Minibinder substitutions against a YgiT-type zinc finger protein

The binder covered a largely hydrophobic surface of the Aggregatilinea YgiT-type zinc finger protein, formed by a tryptophan-bearing loop, nearby helices and a methionine-rich tail, with charged residues alongside. All structures and binding effects described here were computed, not measured.

Target sequence: MATCTVCGGKMKSAREDVVRVIEGQPVRVLDLSVNKCTVCGAITLKRWFSLKEIDAMLQDRLKHTQFDAITWEQLISEYALPAMMIM

Starting minibinder: SRMAESLRVFREVFRRNGEKMSAKELAAEAKKELKRQLGISDEEASNAADDFAKIAELAQKLLRALQ

Modelled complex:
Amino acid sequence: MATCTVCGGKMKSAREDVVRVIEGQPVRVLDLSVNKCTVCGAITLKRWFSLKEIDAMLQDRLKHTQFDAITWEQLISEYALPAMMIM
Amino acid sequence: SRMAESLRVFREVFRRNGEKMSAKELAAEAKKELKRQLGISDEEASNAADDFAKIAELAQKLLRALQ
């Protein structure tokens, strides 16, 4: 189990809403799977994706649709589903 | 990137097994393949597989609707 780098508490899997600012526009990514400190509440992301990748997906989507919130499930599904369905 | 590599593994697992495995079984297979192909930790593979289960269920539902 990961240990919190801020306070030494135990880290635990959690789901959190995370706000990203994309070209000045705040966008909430809902229900994101994270590690969260049970003592101080510090959050770290899972390693299989990064904030840079999240920001890129949000930026691309904003080019075509106006929104201020999206669930992680919808965001990653929109990105990944076409790739999985193509021969 | 690690995300792009993980998505490639997801596609491979889904193409081979998507008609014959549940989303839960597909996630277990993907976890195994992520560890084997990418050398990532069990925890990291589990996290990716959890996301894959959701994507796989949606993909299976879509494919069934197209029949």

Each mutant was made from the running best, initially the starting design, and compared with it. Residues belong to the binder unless marked as the target's.

1. F10V and K54H replaced a ring resting on target W48 and a lysine lying against target E73, near the like-charged target R15. Once both were introduced, predicted binding became far weaker, and they were dropped. No reliable pose emerged to show which was responsible.

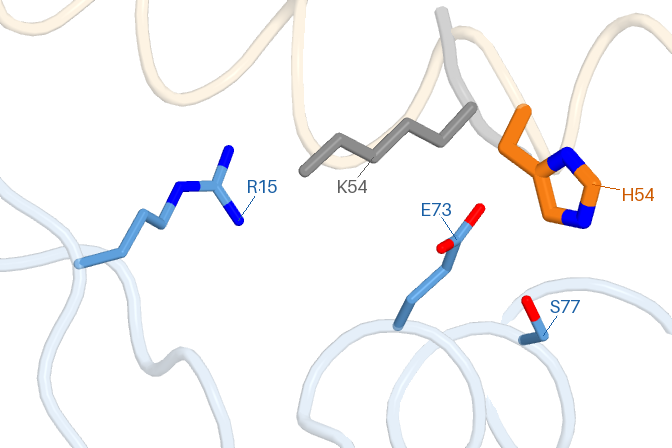
K54H beside target R15, E73 and S77, with the old side chain gray, the new one orange and target residues blue. The close-ups each come from a single predicted structure, whose polar contacts are dashed; a bond that most other predictions lack is treated as absent in the text.

2. F10Y, E43S and K54I altered residues touching target W48, N35 (faintly) and E73, respectively. With these in place, predicted binding was about the same, and the starting design stayed. Y10 lay against target M84 and I54 still met target E73. Relief of charge repulsion may have been offset by D51 losing its hydrogen bond to target W48.

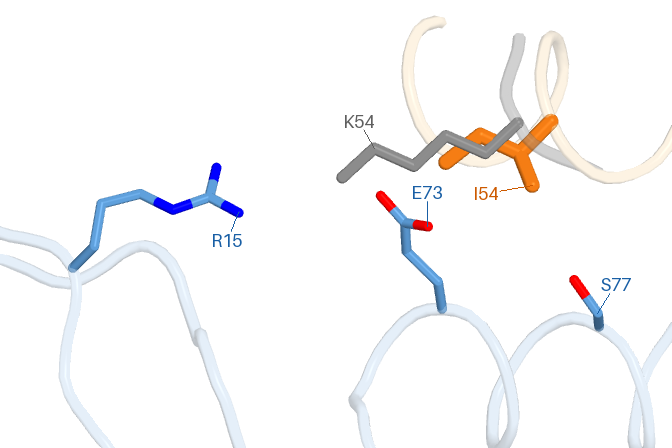
K54I with target R15, E73 and S77.

3. R2V, K54D and A59H changed an arginine by target R47 and W48, the lysine on target E73, and an alanine grazing target L81, M84 and M85. The model suggested greatly hindered recognition, and the mutant was discarded. It could not be placed reliably; histidine may have been too bulky at 59.

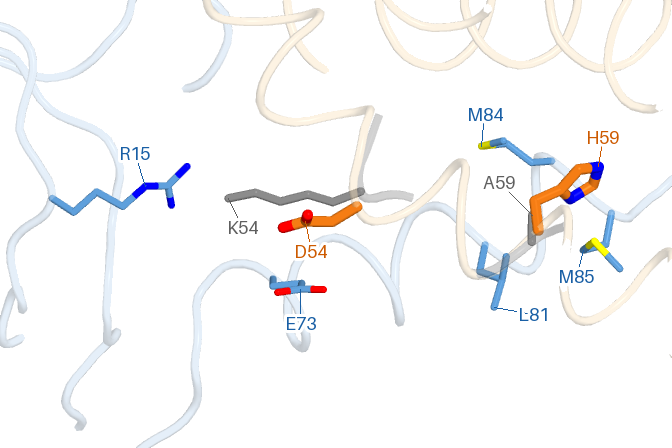
K54D and A59H, overlaid on the earlier pose, with target R15, E73, L81, M84 and M85.

4. L7Y, E44Q and A48L replaced a leucine against target W48, Y79 and A80, a glutamate on target R47 and an alanine on target W48. Evaluated together, they hurt predicted binding badly and were dropped. The pose was uncertain, though larger side chains could have crowded target W48.

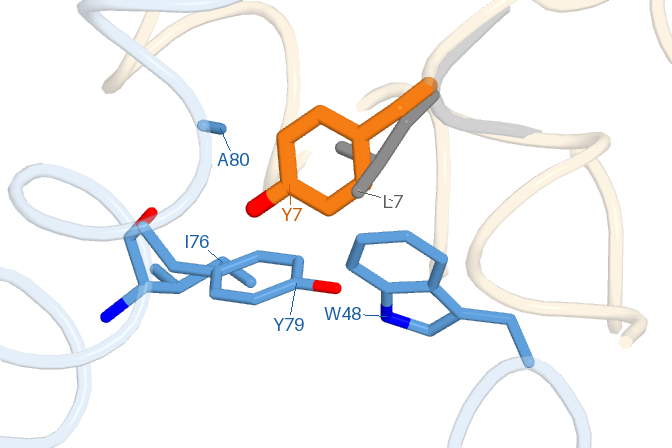
L7Y, overlaid on the earlier pose, with target W48, I76, Y79 and A80.

5. L7F, F14G and L63I changed that same leucine and the residues resting on target M84 and M85. Under these substitutions, modelled binding was far worse, and none was kept. No dependable complex formed in the model. Crowding at 7 or a helix loosened by glycine could have contributed.

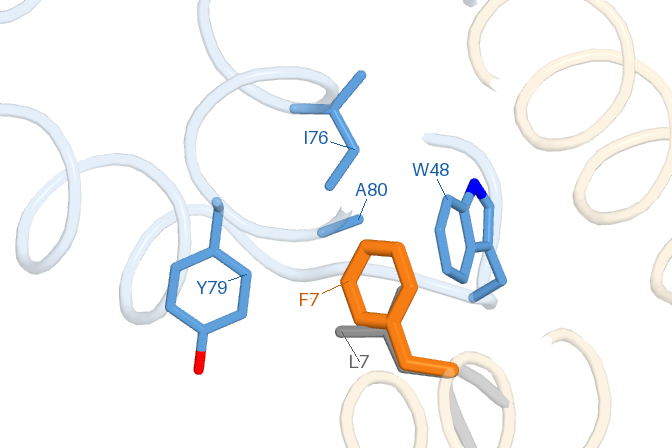
L7F, overlaid on the earlier pose, with target W48, I76, Y79 and A80.

6. A59V alone enlarged the alanine that brushed target L81, M84 and M85. Once it was introduced, the design became a far weaker binder in the prediction, so alanine stayed. There was no trustworthy pose, but the result suggested little room at 59 despite its light contacts.

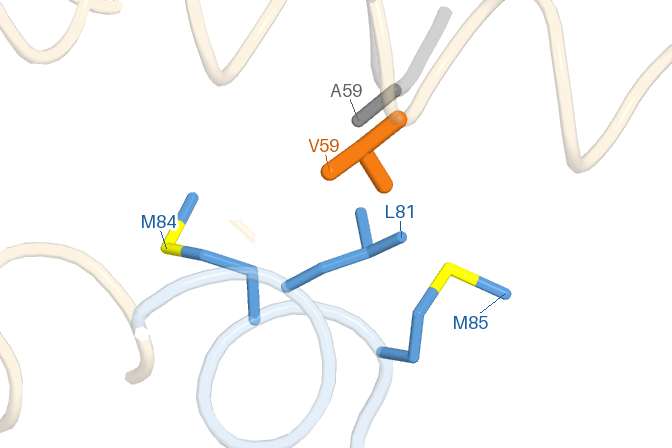
A59V beside target L81, M84 and M85.

7. I40Y and L63R changed a loop residue without lasting target contact and the leucine on target M85. With both in place, the mutant was predicted to bind better and became the running best. Y40 reached target W48, R63 met target M87, and R11 gained target A83. Extra cover for the tryptophan plausibly helped, although neither substitution was tested alone.

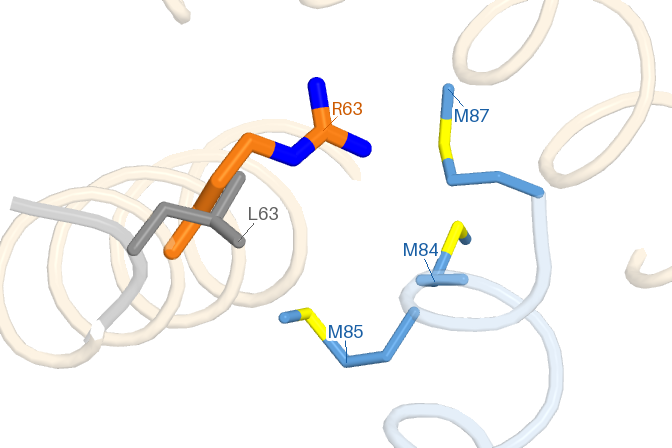
L63R with target M84, M85 and M87.

8. R15F and A48V altered residues lying on target M87 and W48, respectively. The model suggested that they hindered recognition, and both were dropped. F15 added target M84. V48 stayed on target W48 and F52 joined it, but S6, F10 and Y40 lost that ring, perhaps displaced by the larger valine.

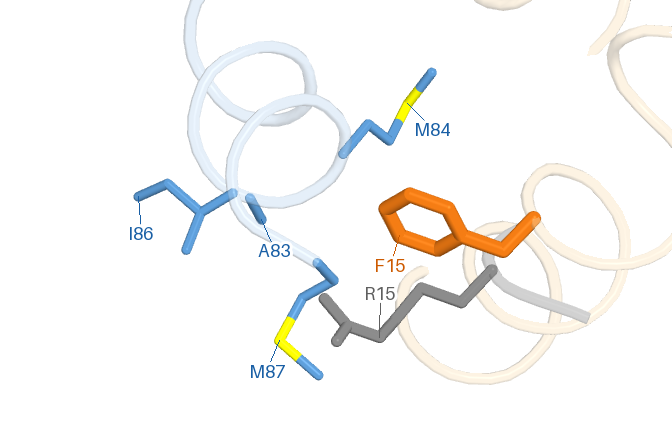
Binder R15F with target A83, M84, I86 and M87.

9. F10M and L58K replaced the phenylalanine on target W48 and a leucine skimming target S77 and L81. On evaluation, the pair helped predicted binding and was carried forward. M10 preserved the tryptophan contact, while K58 formed a salt bridge with target E73. Trading a marginal hydrophobic contact for a charge pair was a plausible source of the gain.

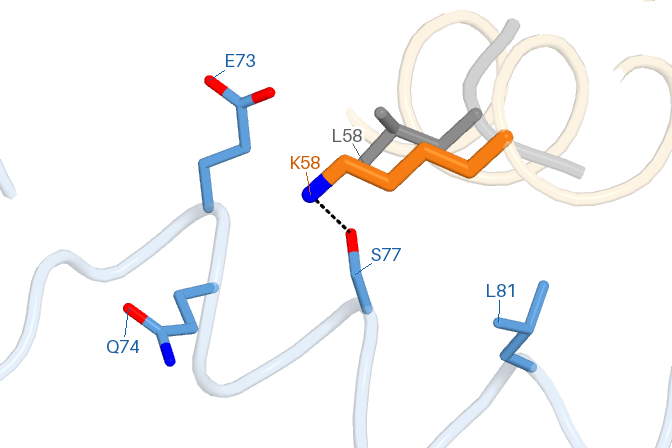
L58K beside target E73, Q74, S77 and L81.

10. M10Y and I55L changed the methionine on target W48 and an isoleucine against target I76, A80 and M84. Under this pair, computed binding was worse, and the running best stood. Y10 again traded target W48 for M84, and L55 traded target I76 for S77. The altered packing may have outweighed a new salt bridge between D51 and target R15.

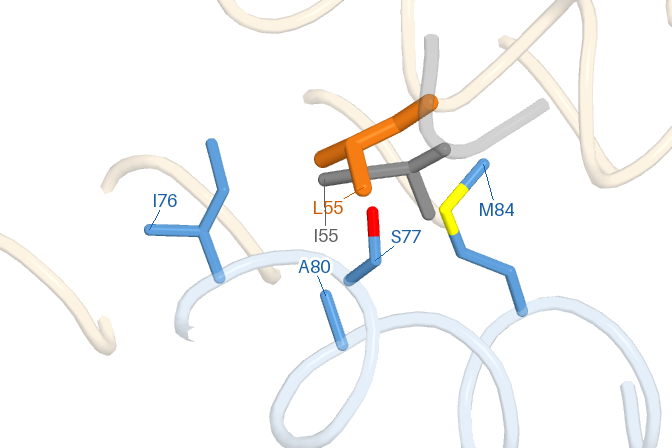
I55L with target I76, S77, A80 and M84.

11. S1A, R11M and Y40E replaced a serine hydrogen-bonded to target E53, an arginine bonded to the backbone of target A83 and I86, and the tyrosine on target R47 and W48. Once they were introduced, predicted binding became weaker, and they were dropped. A1 and M11 offered only packing, and E40 had no stable contact. Lost hydrogen bonds and lost aromatic cover were both possible causes.

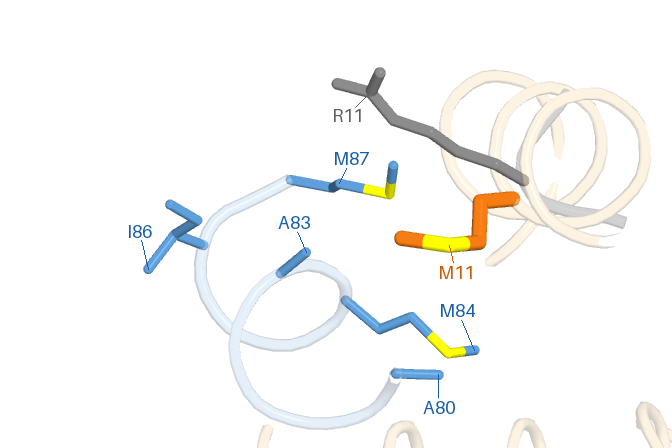
R11M among target A80, A83, M84, I86 and M87.

12. I55R and A59V changed the isoleucine on target I76, A80 and M84 and the alanine near the target's tail. With these in place, the mutant was expected to bind far worse and was set aside. Its pose was unresolved. A59V had been damaging alone, so the cost of a charge at 55 could not be separated.

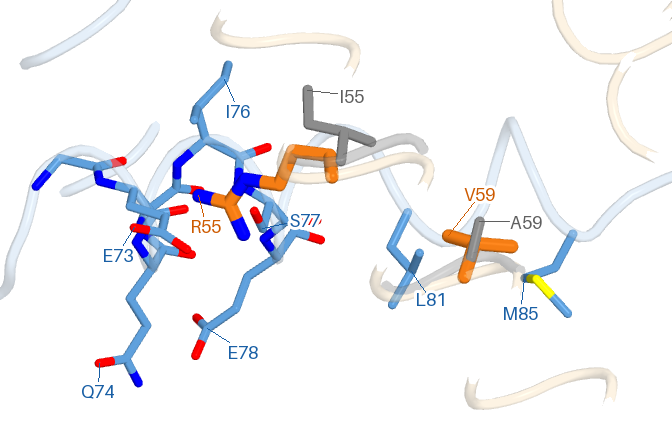
I55R and A59V, overlaid on the earlier pose, with target W72 through E78, L81 and M85.

13. R15L, K54P and I55V replaced an arginine grazing target M87, the lysine near target R15 and E73, and the isoleucine on target I76, A80 and M84. The model suggested enhanced recognition, and all were kept. L15 met target M84 and M87, P54 retained target E73, and V55 settled against target I76, S77 and L81. Closer fit may have combined with reduced repulsion, since removing K54 had not sufficed in earlier mutants.

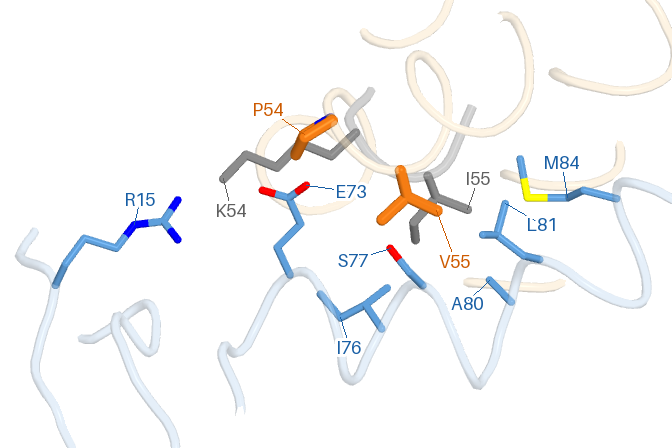
I55V and K54P with target R15, E73, I76, S77, A80, L81 and M84.

14. P54M, A56W and L62H altered residues touching target E73, M84 (lightly) and M85, respectively. When evaluated, they severely hurt predicted binding and were rejected. Each new residue packed against the same partner, but S6 and L7 lost target W48 as F52 moved onto it. The bulky W56 may have shifted the helices.

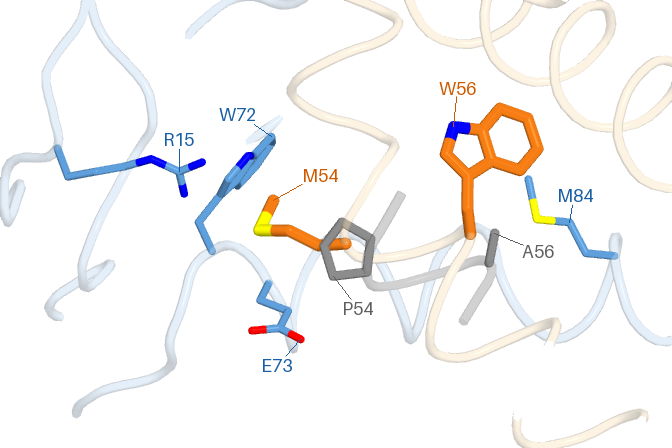
P54M and A56W with target R15, W72, E73 and M84.

15. A59G removed a methyl group that now rested on target M84. Under this substitution, modelled binding was better, and the mutant became the running best. G59 only brushed target L81, M84 and M85, while the backbone of R2 gained a hydrogen bond to target E53. Given the valine result, less bulk here probably let the binder seat better.

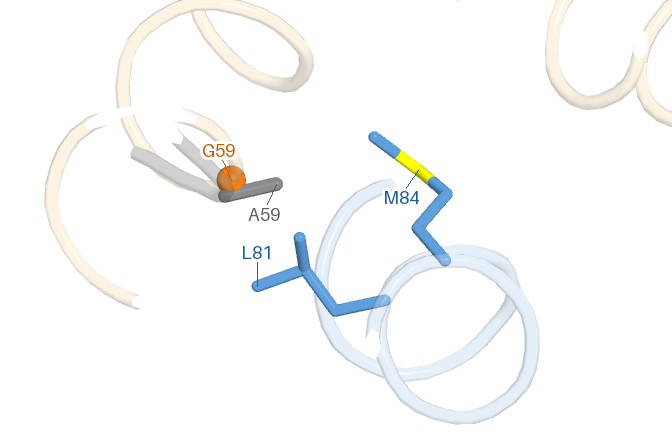
A59G beside target L81 and M84.

16. S6D and R11A replaced the serine on target W48 and the arginine lying along target A80, A83 and M84. Once both were introduced, predicted binding became far weaker, and neither was kept. No credible pose emerged. Burying a carboxylate by the tryptophan or losing the arginine's packing could have been costly.

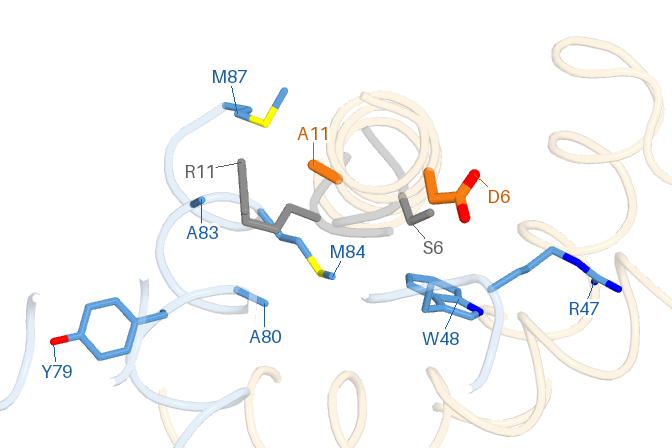
R11A and S6D with target R47, W48, Y79, A80, A83, M84 and M87.

17. L15V, A30V and R63L changed a leucine on target M84, a second-helix alanine without steady target contact, and an arginine that touched target M85 and bonded to the backbone of target M84. With these in place, the mutant was predicted to bind better and was kept. V15 grazed target P82, V30 stayed off the interface, and L63 lay on target M85. F14 gained target L81 and P82, and M10 gained target A80, suggesting that hydrophobic repacking repaid the lost hydrogen bonding.

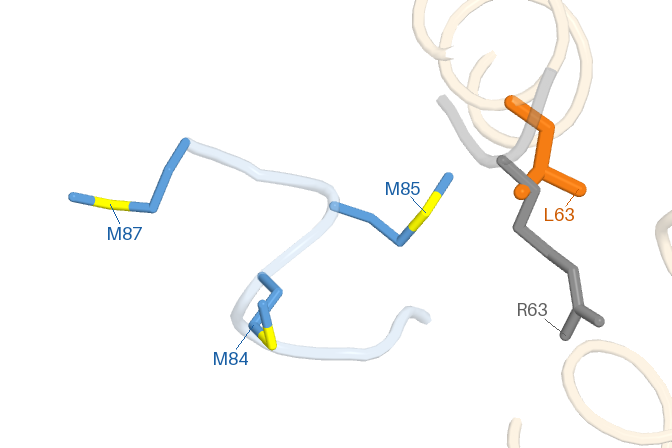
R63L with target M84, M85 and M87.

Mutant 17 was the best overall, with a confidently modelled interface and far better predicted binding than the start. It carried F10M, R15V, A30V, I40Y, K54P, I55V, L58K and A59G.

Final sequence: SRMAESLRVMREVFVRNGEKMSAKELAAEVKKELKRQLGYSDEEASNAADDFAPVAEKGQKLLRALQ

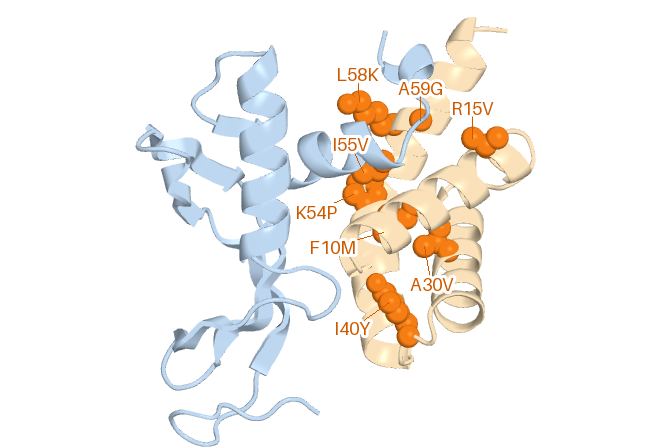
The final complex, with the target pale blue, the binder pale orange and side chains that differ from the start as orange spheres.

The predictions favored a binder that enclosed target W48 with flexible hydrophobic M3, L7 and M10, aromatic Y40, and small S6 and A48. Along the target's stretch from I76 to M85, they favored compact V55, glycine at 59, and hydrophobic F14, F52, L62 and L63. Polar contacts completed the interface: D51 paired with target R15 and hydrogen-bonded to target S33, W48 and W72, E44 paired with target R47, and S1 bonded to target E53. K58 ended up bonded to target Q74, and position 54 was uncharged.

The clearest thing to avoid was bulk at 59, the only position tested alone. Less certainly, because the substitutions came in groups, the predictions disfavored aromatic rings at 7, larger residues at 48 and 56, charges at 6, 40 and 55, and loss of the R11 or F14 side chains.